# Mutational analysis of a nanobody designed against an XRE family regulator

The target was an XRE family transcriptional regulator from an unclassified Cryobacterium.

Target sequence: MNTTRWWAYVMRVTDNAGGVDIARKAEFDPSAVSRWKRGENPRWDFVLKFARAYGRNVLEALTEAGFITESESQLHDIKVGVADLTTVELLEEVLSRLR

Starting nanobody, numbered sequentially along the chain: QVQLQESGGGLVQAGGSLRLSCAASGNIFNIAIMGWYRQAPGKERELVASINFIGITNYADSVKGRFTISRDNAKNTVYLQMNSLKPEDTAVYYCAAARPRGYIDDEPVLGGYNYWGQGTQVTVSS

Co-folded model of the target and the binder:
Amino acid sequence: MNTTRWWAYVMRVTDNAGGVDIARKAEFDPSAVSRWKRGENPRWDFVLKFARAYGRNVLEALTEAGFITESESQLHDIKVGVADLTTVELLEEVLSRLR
Amino acid sequence: QVQLQESGGGLVQAGGSLRLSCAASGNIFNIAIMGWYRQAPGKERELVASINFIGITNYADSVKGRFTISRDNAKNTVYLQMNSLKPEDTAVYYCAAARPRGYIDDEPVLGGYNYWGQGTQVTVSS
């Protein structure tokens, strides 16, 4: 079983923290972290929780999880309307989907 | 498992409009992109429009300016508003959804959507 890009990112960001510690900090069930380690792609709601818990940019995390491309993660910074779309606005859009 | 259910197809006169809907259910937290494909008799299936997780859209050149894809986050539903319809738009329209890209075991299924609806017929008479 090969290491996924998402799992490598998680280990890099957390400095190889244990799955229970990661789940506690990000406020979700440890089984999600176990599934990531086994190669499953994360749910996008858990990607957001993880990024918030570890102070990471949401677009960075979504890119590492495969939900958006690298170029899509950069467009929001240079478009007139998108230049004002901060990480907070994108998070609010995604969080509205959680309701 | 993700289930996709299309609706809104039918018969319409040239110049008219239709609105297609695609409701997604099941494991929706794993959907990165949704879109519409169409297939006319004797032709290959082609992408019509797509919308990604954060709302970035793409359109086939043949429909730009006439079709609009949108998403209602509360309903997990994607819409295709089709205006100024032409007889060449006649086809079966399929809703499709793709999982996030992976980089190791994932064959990137570019244009290869993982989930498909059953299709809805759109017929544009002249």
């Amino acid at each position: 079983m090969n290491t996924t890009r998402w799992w490598a990112y998680v280990m890099r960001v957390t400095d190889n923290a244990g799955g229970v510690d990661i789940a506690r900090k990000a406020e979700f069930d440890p089984s999600a972290v176990s599934r990531w380690k086994r190669g499953e792609n994360p749910r996008w709601d858990f990607v957001l929780k993880f990024a918030r818990a570890y102070g990471r940019n949401v677009l960075e995390a979504l890119t590492e999880a495969g939900f958006i491309t690298e170029s899509e993660s950069q467009l929001h910074d240079i478009k007139v309307g998108v230049a004002d779309l901060t990480t907070v606005e994108l998070l609010e859009e995604v969080l509205s989907r959680l309701r | 498992q993700v289930q996709l259910q299309e609706s809104g197809g039918g018969l319409v006169q040239a110049g008219g409009s239709l609105r297609l809907s695609c409701a997604a259910s099941g494991n929706i937290f794993n959907i990165a992109i949704m879109g519409w494909y169409r297939q006319a008799p004797g032709k290959e299936r082609e992408l019509v429009a797509s919308i990604n997780f954060i709302g970035i859209t793409n359109y086939a050149d043949s429909v730009k300016g006439r079709f609009t894809i949108s998403r209602d986050n509360a309903k997990n539903t994607v819409y295709l508003q089709m205006n100024s319809l032409k007889p060449e738009d006649t086809a079966v329209y399929y809703c499709a959804a793709a999982r996030p890209r992976g980089y190791i075991d994932d064959e990137p299924v570019l244009g290869g959507y993982n989930y498909w609806g059953q299709g809805t017929q759109v017929t544009v008479s002249s």

All structures and binding outcomes described here were computed, and none was measured.

## Step 1: N30W

The CDR1 mutation N30W was predicted to boost binding relative to the starting nanobody. The asparagine had only grazed target residues N41 to W44 and F67, whereas the tryptophan rested against P42 and R43. A broad indole ring can cover a proline and the aliphatic part of an arginine, which probably put an underused position to work. This variant became the working design.

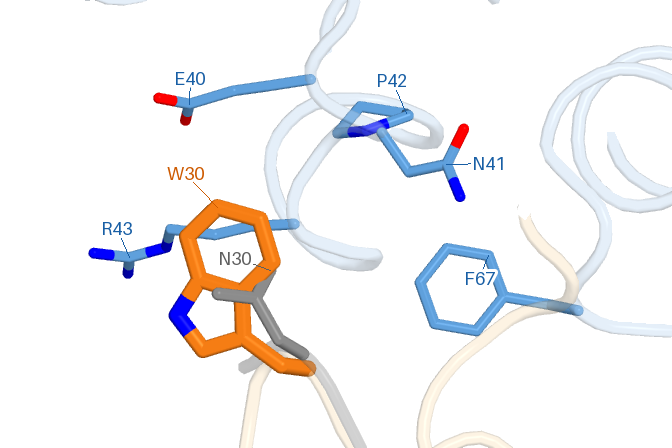
N30W near target E40, N41, P42, R43 and F67, with the old side chain in gray, the new one in orange and target residues in blue. The close-ups each come from a single predicted structure, whose polar contacts are dashed; the text follows the consensus of the predictions, so the two can differ.

## Step 2: I56V

In CDR2, I56V was predicted to be tolerated, with no clear gain or loss. Valine kept the isoleucine's contact with target E72, although binder W30 lost its contact with target P42. The extra carbon of isoleucine appeared dispensable, and the working design stayed as it was.

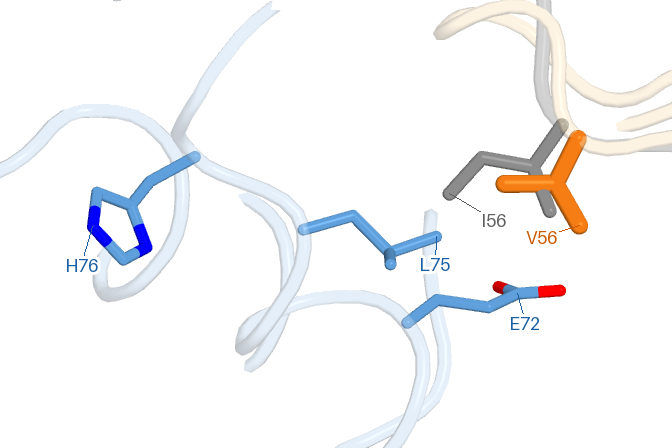
I56V beside target E72, L75 and H76.

## Step 3: I31R+Y103I

The pair I31R+Y103I was computed to be strongly unfavorable and was dropped. Binder I31, in CDR1, had lain at the edge of target W44 and F67, while Y103, in CDR3, had leaned on target R5. The variant could not be placed reliably on the target. Either a charge near the aromatic residues or the loss of the tyrosine ring could have been responsible.

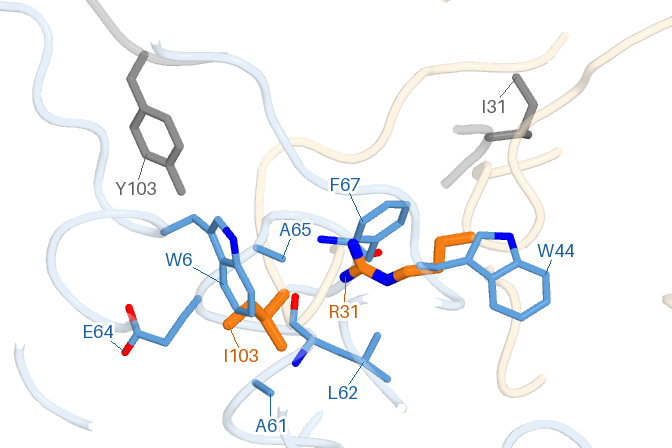
I31R+Y103I laid onto the earlier design's pose, near target W6, W44, L62, A65 and F67.

## Step 4: I54L+R101Y

With I54L+R101Y, the nanobody was predicted to bind far more weakly, and neither mutation was kept. In the working design, CDR2 residue I54 met the hydrophobic target residues I68 and L91, and CDR3 residue R101 only brushed target N41, G66, I68 and T69. No dependable binding geometry emerged for the variant, so its contacts could not show whether leucine's different branching or the new aromatic ring was at fault.

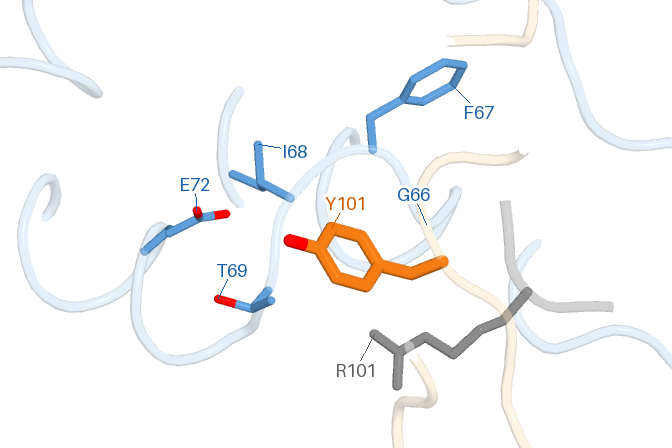
R101Y alongside target G66, F67, I68, T69 and E72.

## Step 5: I28T

The CDR1 mutation I28T left predicted binding essentially unchanged and was not adopted. Isoleucine had made a backbone hydrogen bond to target W44, while threonine hardly reached that residue. The exchange cost little, suggesting that neither this bond nor a hydrophobic side chain at position 28 was essential.

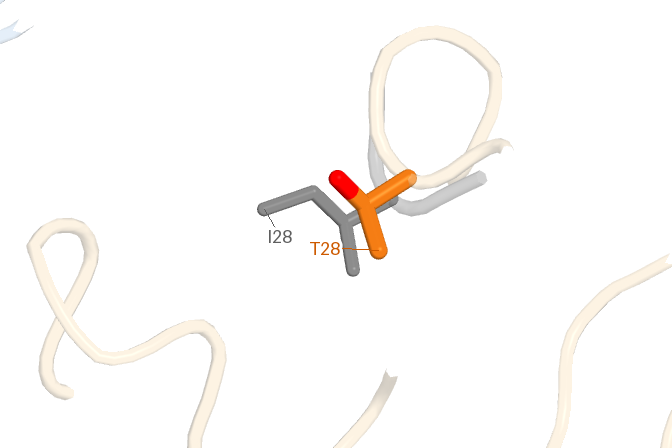
I28T, with no target residue close enough to be drawn.

## Step 6: F53E

F53E, in CDR2, was predicted to be severely damaging and was discarded. The phenylalanine had sat against target W44, L62 and F67, and with glutamate the complex no longer had a reliable model. These target residues form a hydrophobic patch, where a carboxylate would probably give up its surrounding water without finding a compensating charge.

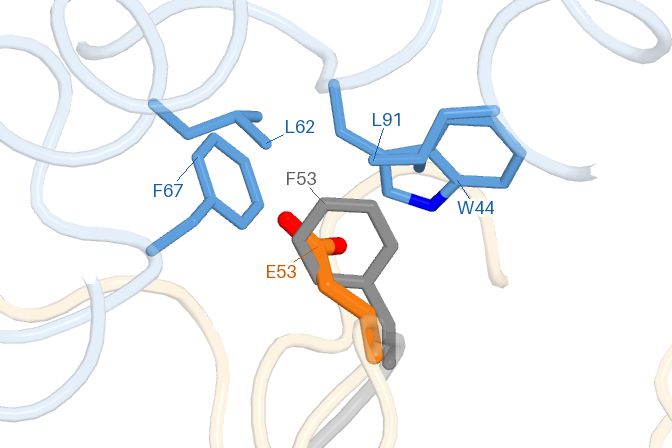
F53E laid onto the earlier design's pose, among target W44, L62, F67 and L91.

## Step 7: I56K

I56K was inferior to the working design by the score and was set aside. Like isoleucine, the lysine lay against target E72, but it formed no salt bridge, and the nanobody moved on the target. A neighboring acid was evidently not enough to reward a positive charge. The position seemed better served by a compact nonpolar side chain.

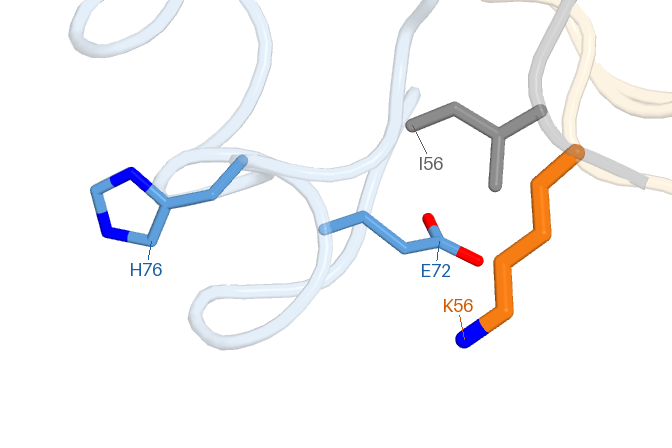
I56K next to target E72 and H76.

## Step 8: F29D+Y103G

F29D+Y103G was predicted to diminish binding sharply and was not retained. In CDR1, F29 had spread across target R43, W44 and D45 and shared a backbone-to-backbone hydrogen bond with W44. Aspartate preserved that bond and formed a salt bridge with R43, but its packing was confined to the arginine. Glycine at binder position 103 gave up the contact with target R5, the binding orientation changed, and binder W30 lost target P42. The salt bridge apparently could not offset the removal of two aromatic rings, whose separate costs were unresolved.

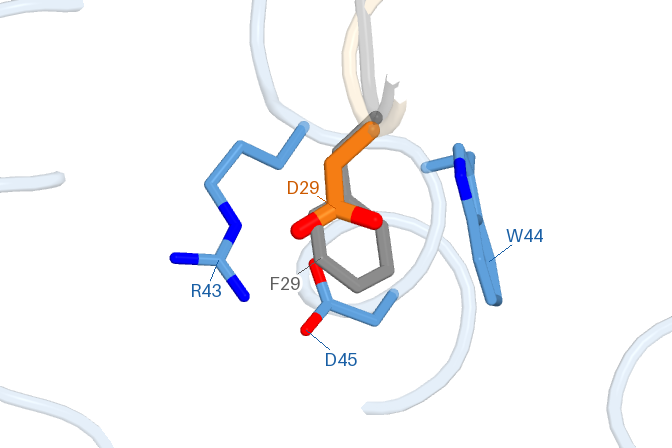
F29D with target R43, W44 and D45.

## Step 9: I28S+F53E

The combination I28S+F53E was computed to be highly unfavorable and was also dropped. It could not be positioned with confidence, so the fate of the binder's contacts, from I28 to target W44 and from F53 to the hydrophobic patch, was unknown. F53E alone had produced a similar result and was the likely cause, leaving little to be learned about serine.

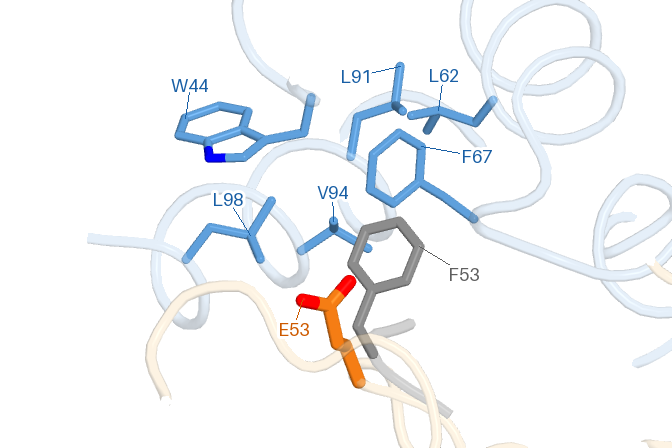
F53E amid target W44, L62, F67, L91, V94 and L98.

## Step 10: I28V+F29Y

The nanobody carrying I28V+F29Y was predicted to bind more tightly and became the working design. Tyrosine retained the phenylalanine's contacts with target R43, W44 and D45, including the backbone hydrogen bond. Valine lost the bond that I28 had made to W44 and made only slight contact, while the nanobody settled into a different position. A hydroxyl group might suit the charged surroundings of position 29, but the contacts did not explain the gain, and neither mutation was tested alone.

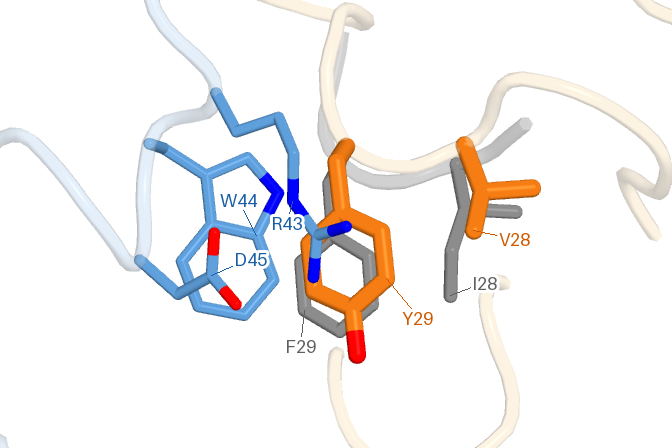
I28V+F29Y by target R43, W44 and D45.

## Step 11: F53V

F53V was predicted to be advantageous and was carried into the working design. In the preceding model, phenylalanine had contacted target W44 and L62, whereas valine contacted W44 and F67. Taken with the glutamate result, this suggested that the patch called for a nonpolar side chain but did not require a ring. The smaller, branched valine may have fitted more easily against the target's two aromatic residues.

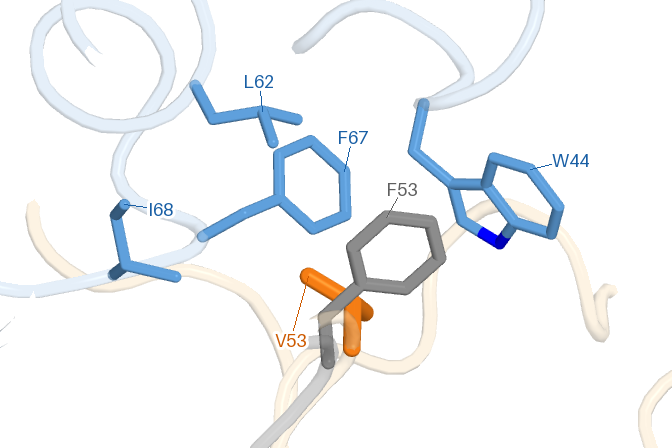
F53V facing target W44, L62, F67 and I68.

## Step 12: I56W

I56W was predicted to diminish binding, so isoleucine remained. It had by now come to touch both E72 and L75 on a target helix. Tryptophan kept E72 but exchanged L75 for H76, and the nanobody was displaced. The large ring was probably a poor fit for a site that had accepted isoleucine and valine equally well.

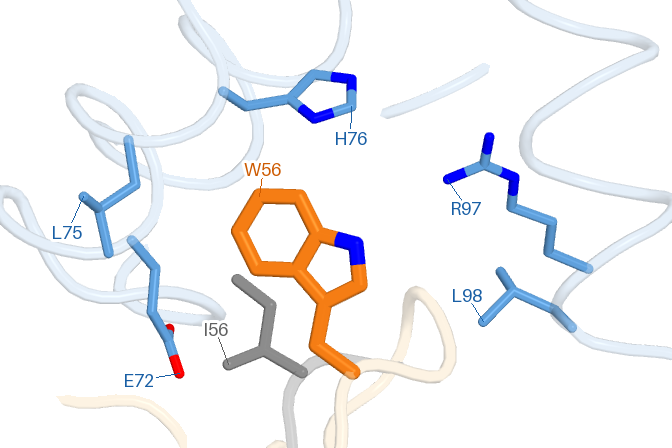
I56W near target E72, L75, H76, R97 and L98.

## Step 13: G102A

The CDR3 mutation G102A was computed to be neutral and was not taken forward. Both glycine and alanine merely skirted target N41. The nanobody shifted, and its framework residue N73 gained a contact with target R97, without net benefit. The added methyl group seemed to have little to engage.

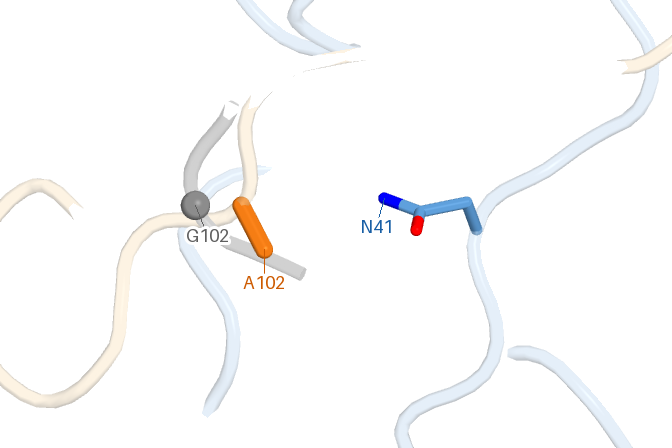
G102A close to target N41.

## Step 14: N52Q+Y103E

By the score, N52Q+Y103E was markedly inferior, and the working design was unchanged. Glutamine maintained the hydrogen bond from CDR2 position 52 to target E72. Binder Y103 had been resting on target N41, but glutamate found no stable partner. The nanobody also moved, and its I54 lost contact with target L59. The survival of the hydrogen bond cast suspicion on Y103E, although the longer glutamine could also have pushed CDR2 out of place.

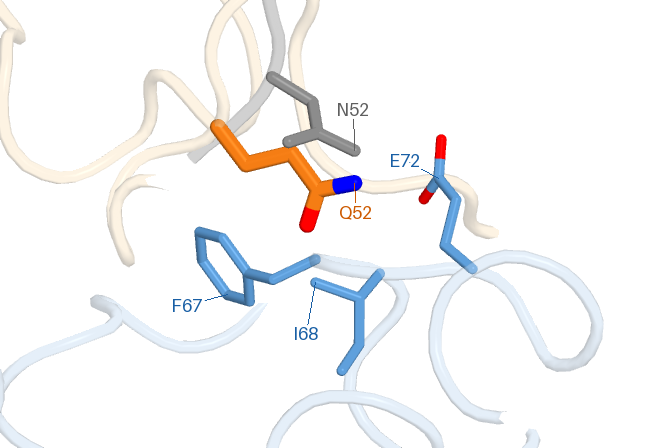
N52Q with target F67, I68 and E72.

## Step 15: Y29E

Y29E was computed to be unfavorable and was not kept. Glutamate still touched target R43 and W44 and preserved the backbone hydrogen bond, but it lost D45 and made no salt bridge with R43. The binding orientation altered, bringing framework residue R71 against target L98. As with the earlier aspartate, an acid covered less of this segment than a ring did, and it may also have been repelled by target D45.

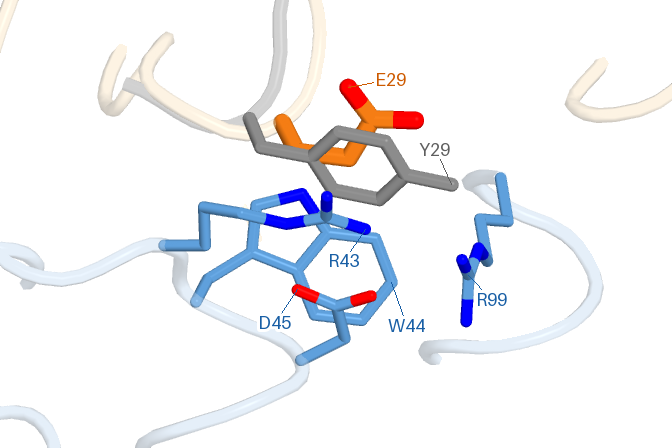
Y29E beside target R43, W44, D45 and R99.

## Step 16: V53F+I56G

The variant V53F+I56G was predicted to bind more weakly and was passed over. The restored phenylalanine reached target L62 as well as W44 and F67, while glycine abandoned the isoleucine's contacts with target E72 and L75. The nanobody repositioned, and its N52 gained packing against E72. Because the pair reversed an earlier gain, the decline could not be assigned to glycine alone. It did suggest that touching more of the hydrophobic patch was no guarantee of a better design.

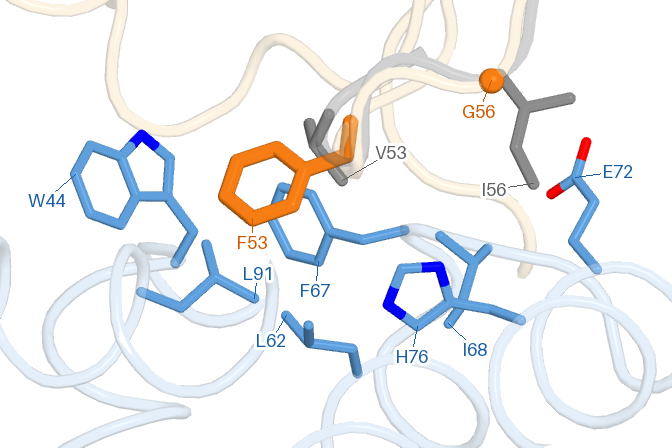
V53F+I56G near target W44, L62, F67, I68, E72 and H76.

## Step 17: G55E+P100R

G55E+P100R was predicted to be damaging and was not adopted. In CDR2, G55 had just grazed target L98, and glutamate made no lasting contact. In CDR3, arginine replaced the proline's packing against target G66 and F67 with a hydrogen bond to target N41. As the nanobody moved, its R101 gained a salt bridge with target E72 and its I56 lost target L75. The new polar interactions apparently did not repay the lost packing, though replacing a glycine and a proline could also have disturbed either loop.

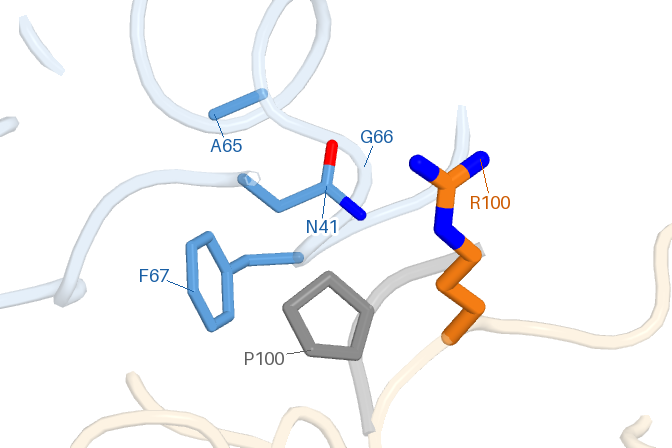
P100R near target N41, A65, G66 and F67.

## The final design and the preferences of the target

The best design was the one reached in step 11, which carried I28V+F29Y+N30W+F53V. It was predicted to bind much more tightly than the starting nanobody, and its interface was modelled with confidence.

Final sequence: QVQLQESGGGLVQAGGSLRLSCAASGNVYWIAIMGWYRQAPGKERELVASINVIGITNYADSVKGRFTISRDNAKNTVYLQMNSLKPEDTAVYYCAAARPRGYIDDEPVLGGYNYWGQGTQVTVSS

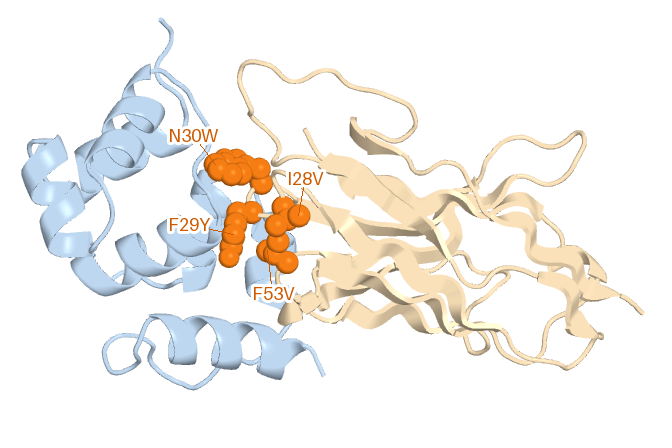
The whole final complex, with the target in pale blue, the binder in pale orange and side chains that differ from the start as orange spheres.

In CDR1, the predictions favored aromatic side chains along the target's N41 to D45 segment. Binder Y29 covered R43, W44 and D45 and paired its backbone with W44, while W30 covered N41, P42 and R43 and hydrogen-bonded to the backbone of N41. Position 28 appeared more permissive.

In CDR2, they favored modest, branched nonpolar residues: V53 against target W44 and F67, and isoleucine or valine at position 56 beside target E72. Binder I54 met target L59, I68 and V94, and N52 supplied a hydrogen bond to E72, although neither was varied alone.

In CDR3, P100 lay against target G66 and F67, R101 paired its backbone with G66, and Y103 rested on target N41. Every variant that replaced one of these three fared worse, but always with a second mutation, so the case for keeping them was suggestive. Binder A32 against target F67 and framework N73 against target L95 completed the interface and were not tested.

The predictions argued most clearly against acids at binder positions 53 and 29, and against lysine or tryptophan at position 56. Overall, they favored well-fitted aromatic and aliphatic packing around the backbone hydrogen bonds, and neither variant that gained a salt bridge came out ahead.